Researcher: The target is the transcriptional activator HlyU, from Gammaproteobacteria, and the binder is a nanobody.
Target sequence: MLGKWFKSLLGGSSSDDGSASGQGGPADTAATIEYQGFSIEAAPIPEGGQFRTAGFISGDNDGESKRIQFIRADTTGDRDSAIEHSLAKGKQIVDEQGKALLKRDYL
Starting nanobody, the first parent sequence: DVQLQESGGGLVQAGGSLRLSCAASGSLLSMEEVGWWRQAPGKEREFVARIDKSGSIRLADSVKGRFTISIDSAENTLALQMNRLKPEDTAVYYCFAIDGDPYWGQGTQVTVSS

Folding the sequences together gives this model.
Amino acid sequence: MLGKWFKSLLGGSSSDDGSASGQGGPADTAATIEYQGFSIEAAPIPEGGQFRTAGFISGDNDGESKRIQFIRADTTGDRDSAIEHSLAKGKQIVDEQGKALLKRDYL
Amino acid sequence: DVQLQESGGGLVQAGGSLRLSCAASGSLLSMEEVGWWRQAPGKEREFVARIDKSGSIRLADSVKGRFTISIDSAENTLALQMNRLKPEDTAVYYCFAIDGDPYWGQGTQVTVSS
Repeated sequence: MLGKWFKSLLGGSSSDDGSASGQGGPADTAATIEYQGFSIEAAPIPEGGQFRTAGFISGDNDGESKRIQFIRADTTGDRDSAIEHSLAKGKQIVDEQGKALLKRDYL
Repeated sequence: DVQLQESGGGLVQAGGSLRLSCAASGSLLSMEEVGWWRQAPGKEREFVARIDKSGSIRLADSVKGRFTISIDSAENTLALQMNRLKPEDTAVYYCFAIDGDPYWGQGTQVTVSS
């Protein structure tokens, strides 16, 4: 159900019925990538003129879809940099935890 | 592994005050960051306030002037004083600490009636 769009991350992020729409969650989801069977969304959190590294990792846990938020301490003043940092952190979490991450309530 | 436990939530009328407290099993002063987040039904967790390891405080714009965050180092507790509460402050409030890995409390409900 993800929207696709963002020019550099246009990989089929949403495909309900083929009526694709750009992602456009408000300040929530700015970009989405697929990584090792997971979907990683960059969703930096605005924090007093800064953007906190944050996002979501989604995957299938034995037929049950899971979407789990990760939040880190790092902030940056540039939203595009925060998006890049959030995607990189999501990949790192997948690399470190693998499928076990789907058993957690937060990352 | 740090365990966090919130208390002090409840029902309050708009304009009222509440003080939340968070007891921690590990030293709060040694953390990279400690703070409070909140989650209204159907929404993601929203930043409220934090103290970083340098003692620098940041508050969300929506609560500046109304909320105060502090650490009692002797009791190893994190507090959130919430004044002039509004119905939009209604949420589950979570104590948060991070030092590489994040740690979350189980949450305490705050309900502000109009």
The structures and the binding changes we discuss are all computed by a structure prediction model; none is measured in the lab.

Researcher: The first mutant is R58S, in CDR2. In the parent sequence, R58 packs against the target's E47 and forms a salt bridge with it. Does the R58S variant retain less predicted affinity for the target than the running best?

Modeller: Yes, it is predicted to retain less, so the parent sequence stands. S58 has no reliably placed contact. Serine is short and uncharged, so it probably can neither cover E47 nor pair with its charge.

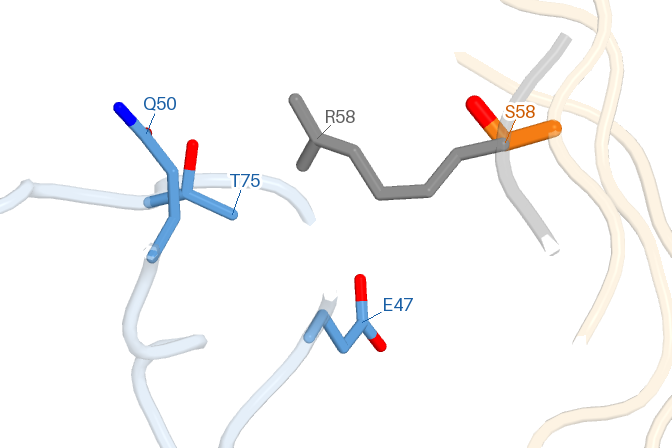
Close-up of R58S, with the old side chain in gray, the new one in orange and the target's E47, Q50 and T75 in blue. These views use one predicted model apiece and draw its polar contacts as dashes; the text follows the consensus of the predictions, so the two can differ.

Researcher: Next is E33L, in CDR1. The binder's E33 forms a salt bridge with the target's R52. Does the E33L variant bind the target more tightly than the running best does?

Modeller: No, far less tightly, by the prediction, and the parent sequence is kept. The model can't place L33 with confidence. Leucine has no charge to offer R52, which is the likely reason for so large a drop.

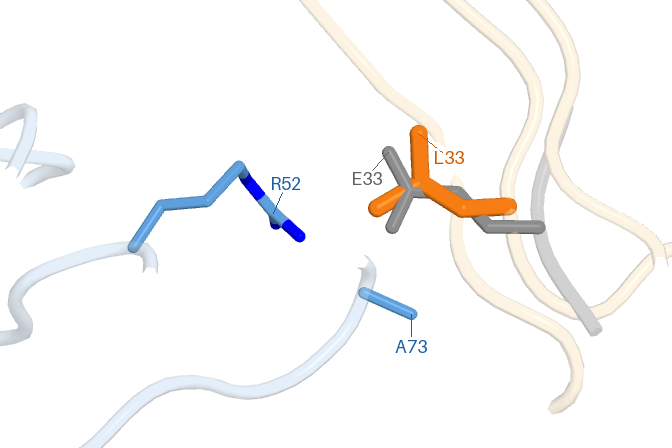
Close-up of E33L, with the target's R52 and A73.

Researcher: Back to CDR2 for R58Q. R58 still has its packing and its salt bridge with the target's E47. For binding to the target, is the R58Q variant predicted to be an upgrade or a downgrade?

Modeller: A downgrade in the prediction, and it isn't carried forward. Q58 has no dependable position against the target. Glutamine is longer than serine and still polar, but it lacks the positive charge that pairs with E47.

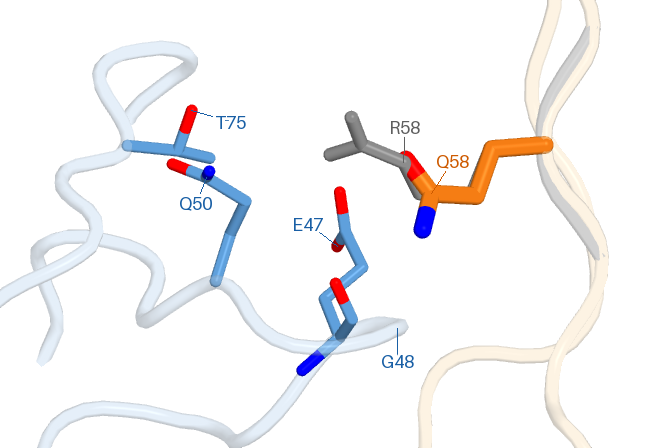
Close-up of R58Q, laid onto the earlier design's pose, with the target's E47, G48, Q50 and T75.

Researcher: What about a greasy side chain there, R58L? The contacts at stake are the same two with E47. Is predicted binding lost with R58L?

Modeller: No, it's preserved: the mutant comes out about level, so the parent sequence stays. L58 makes only slight contact with E47. Missing charge alone therefore can't account for the serine and glutamine results. Leucine's hydrophobic bulk may make up for the lost salt bridge, though its contacts hardly show it.

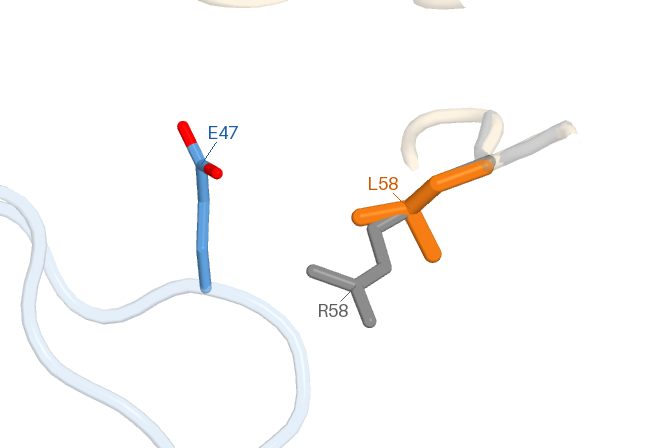
Close-up of R58L, with the old binder laid onto the new pose and the target's E47 drawn.

Researcher: Now F96T, at the start of CDR3. F96 only grazes the target's R52 and I71. Does the F96T variant retain less predicted affinity than the running best?

Modeller: No, it is predicted to hold more, and it becomes the parent sequence. T96 itself has no lasting contact with the target. The gains are elsewhere: the binder's E33 now also packs against the target's A73, and the backbone of G100 hydrogen-bonds to R72. Perhaps the smaller side chain lets CDR3 settle better.

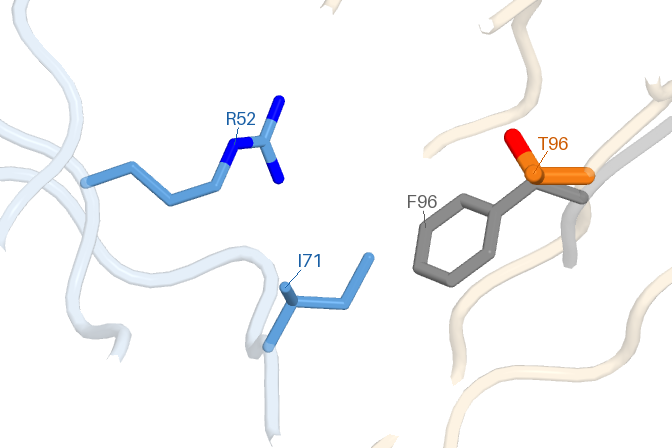
Close-up of F96T, with the target's R52 and I71.

Researcher: R50D is in CDR2. The binder's R50 sits near the target's R52, and both are positive. Does the R50D variant bind more tightly than the running best does?

Modeller: No, the prediction is far weaker binding, and the replacement is dropped. D50 isn't placed with any certainty. On charge alone, an acid near R52 looks attractive, so the listed contacts don't explain this result.

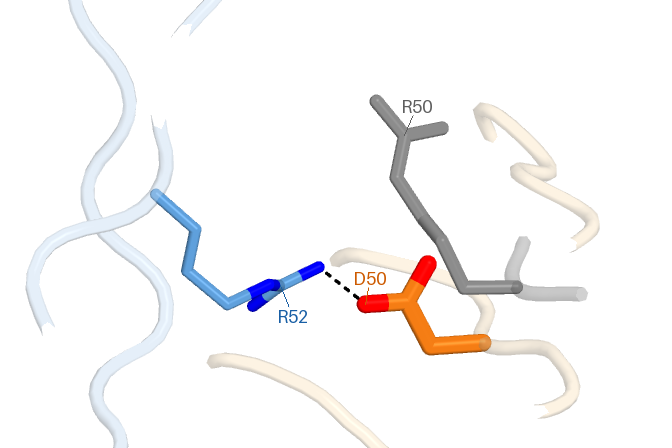
Close-up of R50D, with the target's R52.

Researcher: D101W, in CDR3, takes away an acid that forms a salt bridge with the target's R72. For binding, is this variant predicted to be an upgrade or a downgrade?

Modeller: An upgrade, as modelled, and the new parent sequence. W101 packs against the target's Q97, R104 and L107. The side chain of R50 also gains a hydrogen bond to the backbone of A73, while E33 loses its packing on A73 and E44 its packing on F56. The large aromatic surface of tryptophan probably outweighs the lost salt bridge.

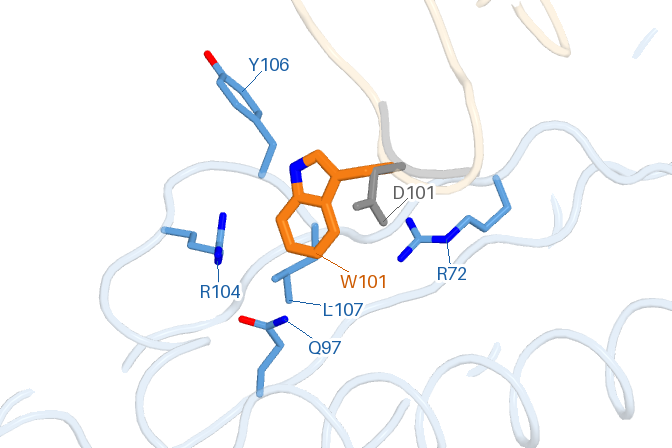
Close-up of D101W, with the target's R72, Q97, R104, Y106 and L107.

Researcher: I57T is in CDR2, where I57 has no steady contact with the target. Is predicted binding lost with I57T?

Modeller: No, it's essentially preserved, and with no gain the parent sequence stays. T57 doesn't touch the target either, which fits a neutral result. One framework contact does go: the binder's R45 no longer packs on the target's Y106.

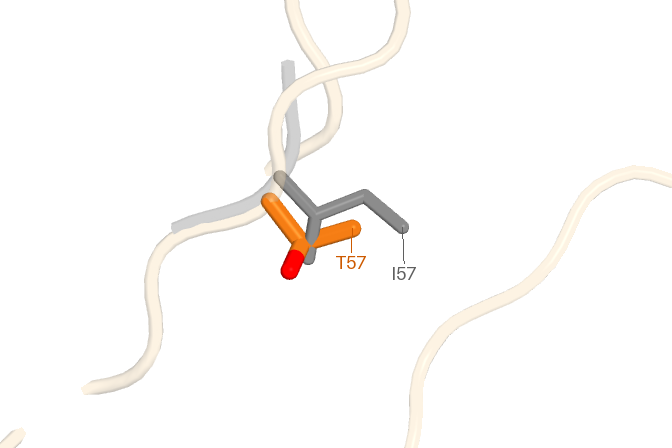
Close-up of I57T, where no target residue is close enough to be drawn.

Researcher: The next mutant has two replacements, R58H in CDR2 and I98F in CDR3. R58 now packs on the target's E47 and Q50, and I98 packs on R72 and A73. Does the R58H, I98F variant retain less predicted affinity than the running best?

Modeller: Yes, far less, according to the model, so neither replacement is kept. Neither H58 nor F98 is confidently placed. Phenylalanine may be too bulky for the spot isoleucine fills, but the two changes come together, so the loss can't be assigned to either.

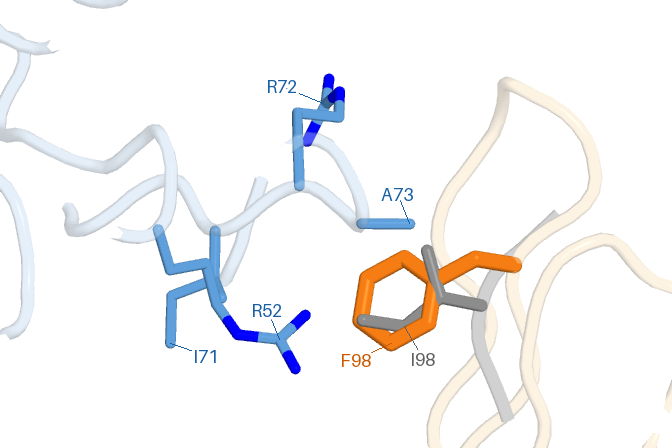
Close-up of I98F from the double mutant, with the target's R52, I71, R72 and A73.

Researcher: E33R reverses the charge in CDR1, where E33 forms its salt bridge with the target's R52. Does the E33R variant bind more tightly than the running best does?

Modeller: No, much less tightly in the prediction, and the parent sequence is unchanged. R33 has no trustworthy contact. An arginine here would put positive charge near the positive R52, so repulsion probably replaces attraction.

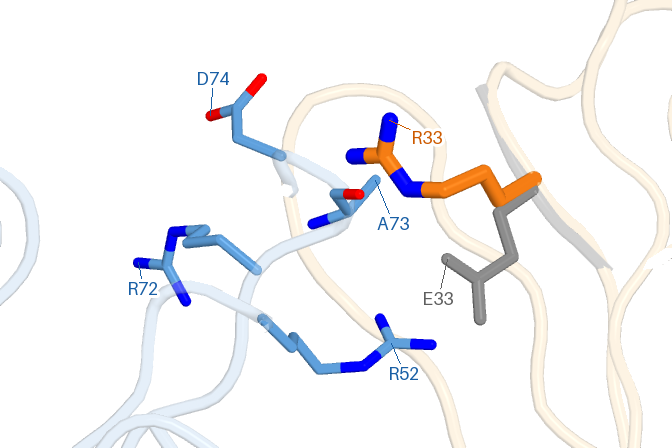
Close-up of E33R, laid onto the earlier design's pose, with the target's R52, R72, A73 and D74.

Researcher: I98Q tests CDR3 on its own. I98 packs against the target's R72 and A73. For binding, is the I98Q variant predicted to be an upgrade or a downgrade?

Modeller: A downgrade, and a large one by the model's estimate, so it goes no further. Q98 can't be placed reliably. Glutamine is polar, and probably a poor substitute for isoleucine's hydrophobic packing.

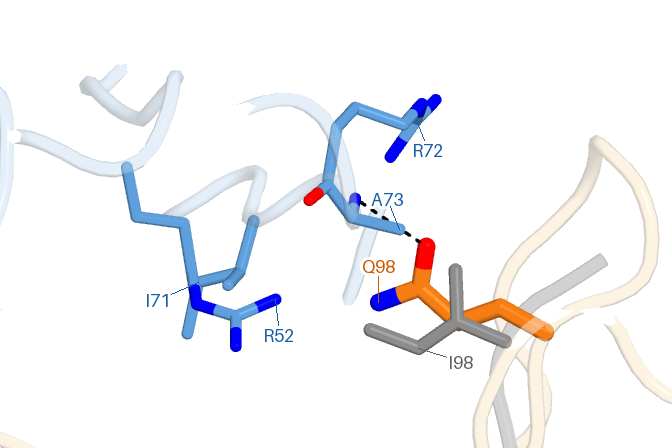
Close-up of I98Q, with the target's R52, I71, R72 and A73.

Researcher: Another pair, both in CDR3: G100K and W101E. The backbone of G100 hydrogen-bonds to the target's R72, and W101 packs on Q97, R104 and L107. Is predicted binding lost with G100K and W101E?

Modeller: Yes, it declines, and the parent sequence holds its place. K100 keeps the backbone hydrogen bond, and E101 forms a salt bridge with R104. But the whole pose shifts, E32 loses its packing on A73, and R50 loses its hydrogen bond there. One new salt bridge probably doesn't replace tryptophan's broad packing, though the pair can't be separated.

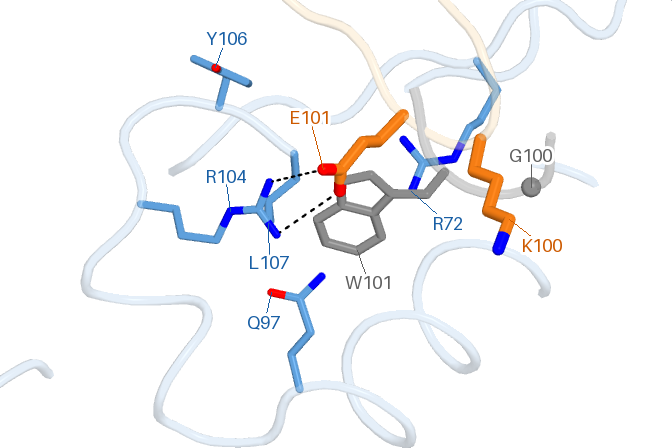
Close-up of W101E and G100K, with the target's R72, Q97, R104, Y106 and L107.

Researcher: E32D, in CDR1, keeps the charge but shortens the side chain. E32 packs against the target's A73. Does the E32D variant retain less predicted affinity than the running best?

Modeller: No, it is predicted to retain about the same, which isn't enough to displace the parent sequence. D32 only just reaches A73, as expected of a shorter side chain, so that contact seems to matter little.

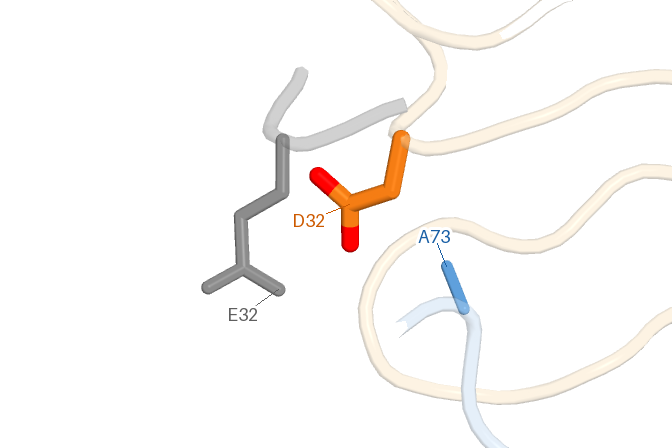
Close-up of E32D, with the target's A73.

Researcher: L29S in CDR1 and S54G in CDR2 come together. Neither L29 nor S54 has a steady contact with the target. Does this variant bind more tightly than the running best does?

Modeller: Yes, more tightly, in the prediction, and both replacements enter the parent sequence. S29 and G54 don't touch the target either. Instead, the binder's I98 and P102 both gain packing on the target's I71. The contacts don't show how the replacements bring this about, or which one matters.

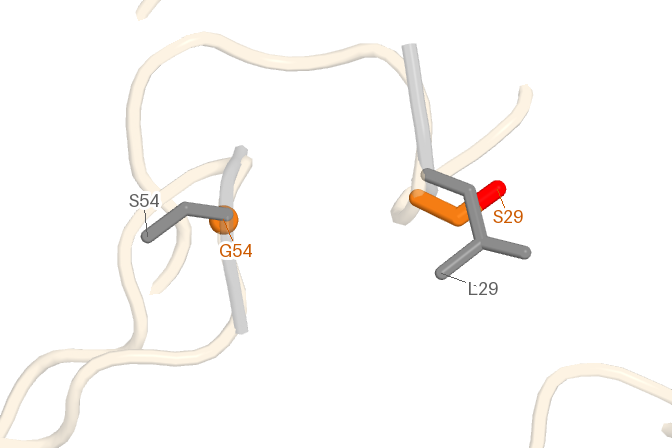
Close-up of L29S and S54G, where no target residue is close enough to be drawn.

Researcher: G100M puts a large side chain in CDR3, where the backbone of G100 hydrogen-bonds to the target's R72. For binding, is the G100M variant predicted to be an upgrade or a downgrade?

Modeller: A downgrade, as computed, so G100 stays. M100 keeps the backbone hydrogen bond, but E32 loses its packing on A73. That small loss hardly explains the result; the added bulk may simply fit poorly.

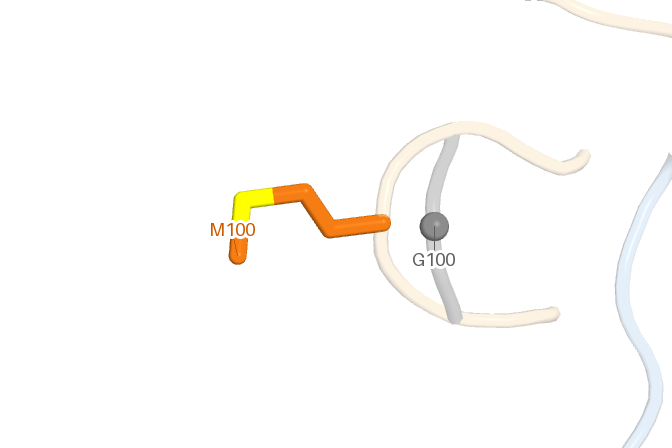
Close-up of G100M, with the old binder laid onto the new pose and no target residue close enough to be drawn.

Researcher: E33L again, now in the improved parent sequence, where E33 still forms its salt bridge with the target's R52. Is predicted binding lost with E33L this time?

Modeller: Yes, it falls steeply, and the replacement is rejected. L33 again lacks a confident position. The better surroundings don't rescue it, which suggests that R52 still needs a negative partner.

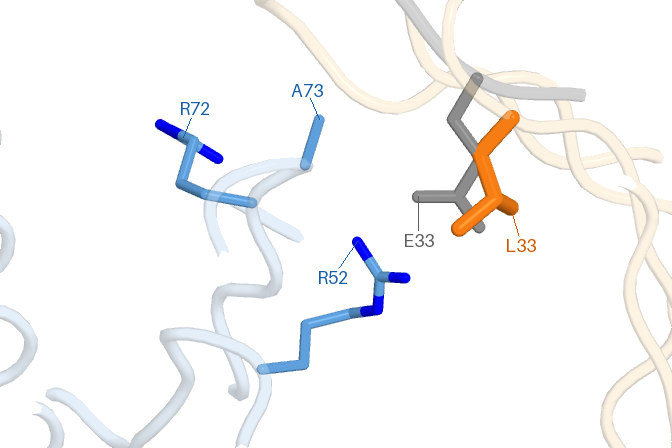
Close-up of E33L in the later parent sequence, with the target's R52, R72 and A73.

Researcher: R50S, in CDR2. R50 now has a salt bridge with the target's E47 and a side-chain hydrogen bond to the backbone of A73, though it still lies near the positive R52. Does the R50S variant retain less predicted affinity than the running best?

Modeller: Yes, it is predicted to retain less, and R50 remains. S50 makes no steady contact, and R58 also loses its packing on E47 and Q50. Serine is probably too short, and has no charge to pair with E47.

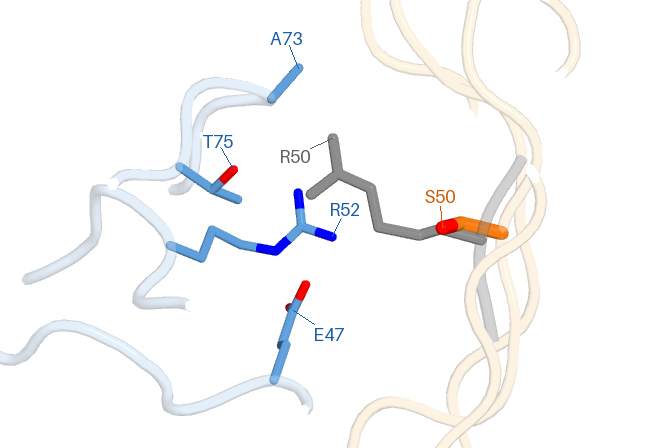
Close-up of R50S, with the target's E47, R52, A73 and T75.

Researcher: E33I puts a branched hydrophobic residue in CDR1, in place of the salt bridge with the target's R52. Does the E33I variant bind more tightly than the running best does?

Modeller: No, far less tightly, the model predicts, and the parent sequence is retained. I33 has no clear placement. Like leucine, isoleucine can't answer R52's charge.

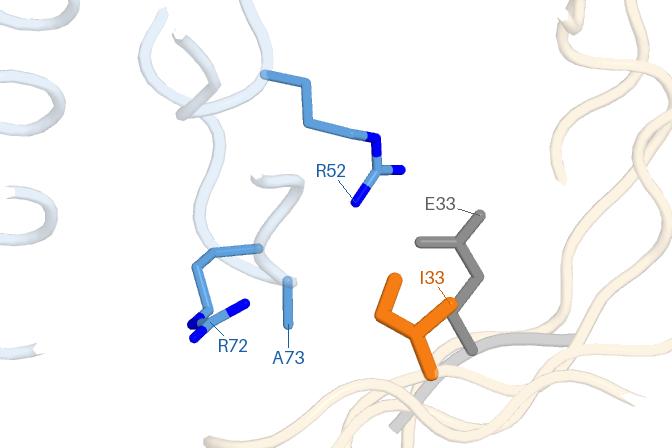
Close-up of E33I, with the target's R52, R72 and A73.

Researcher: Which design is the overall best?

Modeller: The parent sequence as it now stands, which carries F96T, D101W, L29S and S54G. It is predicted to bind far better than the starting nanobody, with a confidently modelled interface.
Final sequence: DVQLQESGGGLVQAGGSLRLSCAASGSLSSMEEVGWWRQAPGKEREFVARIDKGGSIRLADSVKGRFTISIDSAENTLALQMNRLKPEDTAVYYCTAIDGWPYWGQGTQVTVSS

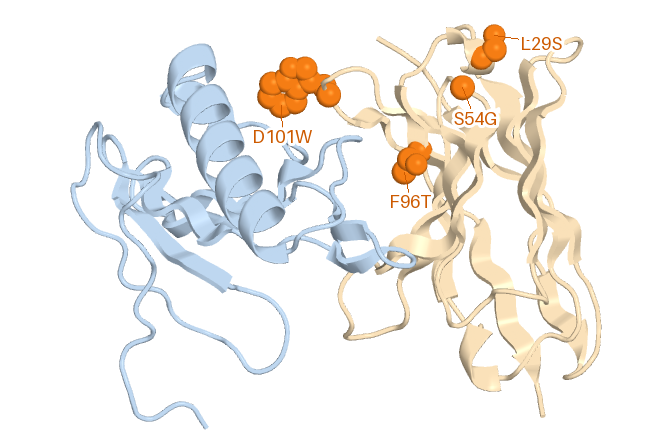
The whole final complex, with the target in pale blue, the binder in pale orange and the side chains that differ from the start as orange spheres.

Researcher: So what does this target want from a binder?

Modeller: Above all, the predictions favor a glutamate at 33, facing the target's R52. Leucine, isoleucine and arginine all cost a great deal there, so avoid losing or reversing that charge. At 50 they favor arginine, which reaches E47 and A73; serine and aspartate both do worse.

In CDR3, they favor isoleucine at 98, packed on I71, R72 and A73. Polar glutamine fares badly, and phenylalanine is doubtful, having been tried only alongside R58H. Tryptophan at 101 suits the patch formed by Q97, R104 and L107. Glycine at 100 looks best left alone: methionine is worse, and lysine fails only in company with W101E.

Position 58 is more forgiving. Arginine packs on E47 and Q50, and leucine matches it in the first parent sequence, but serine and glutamine don't. At 32, glutamate and aspartate are about equal.

The framework residues W37, F47 and W104 add packing on the target's strands, W104 also reaching Y106, but no replacement tests them. Finally, F96T and the L29S, S54G pair show that residues with little or no contact can still matter to the prediction, even when the contacts don't say why.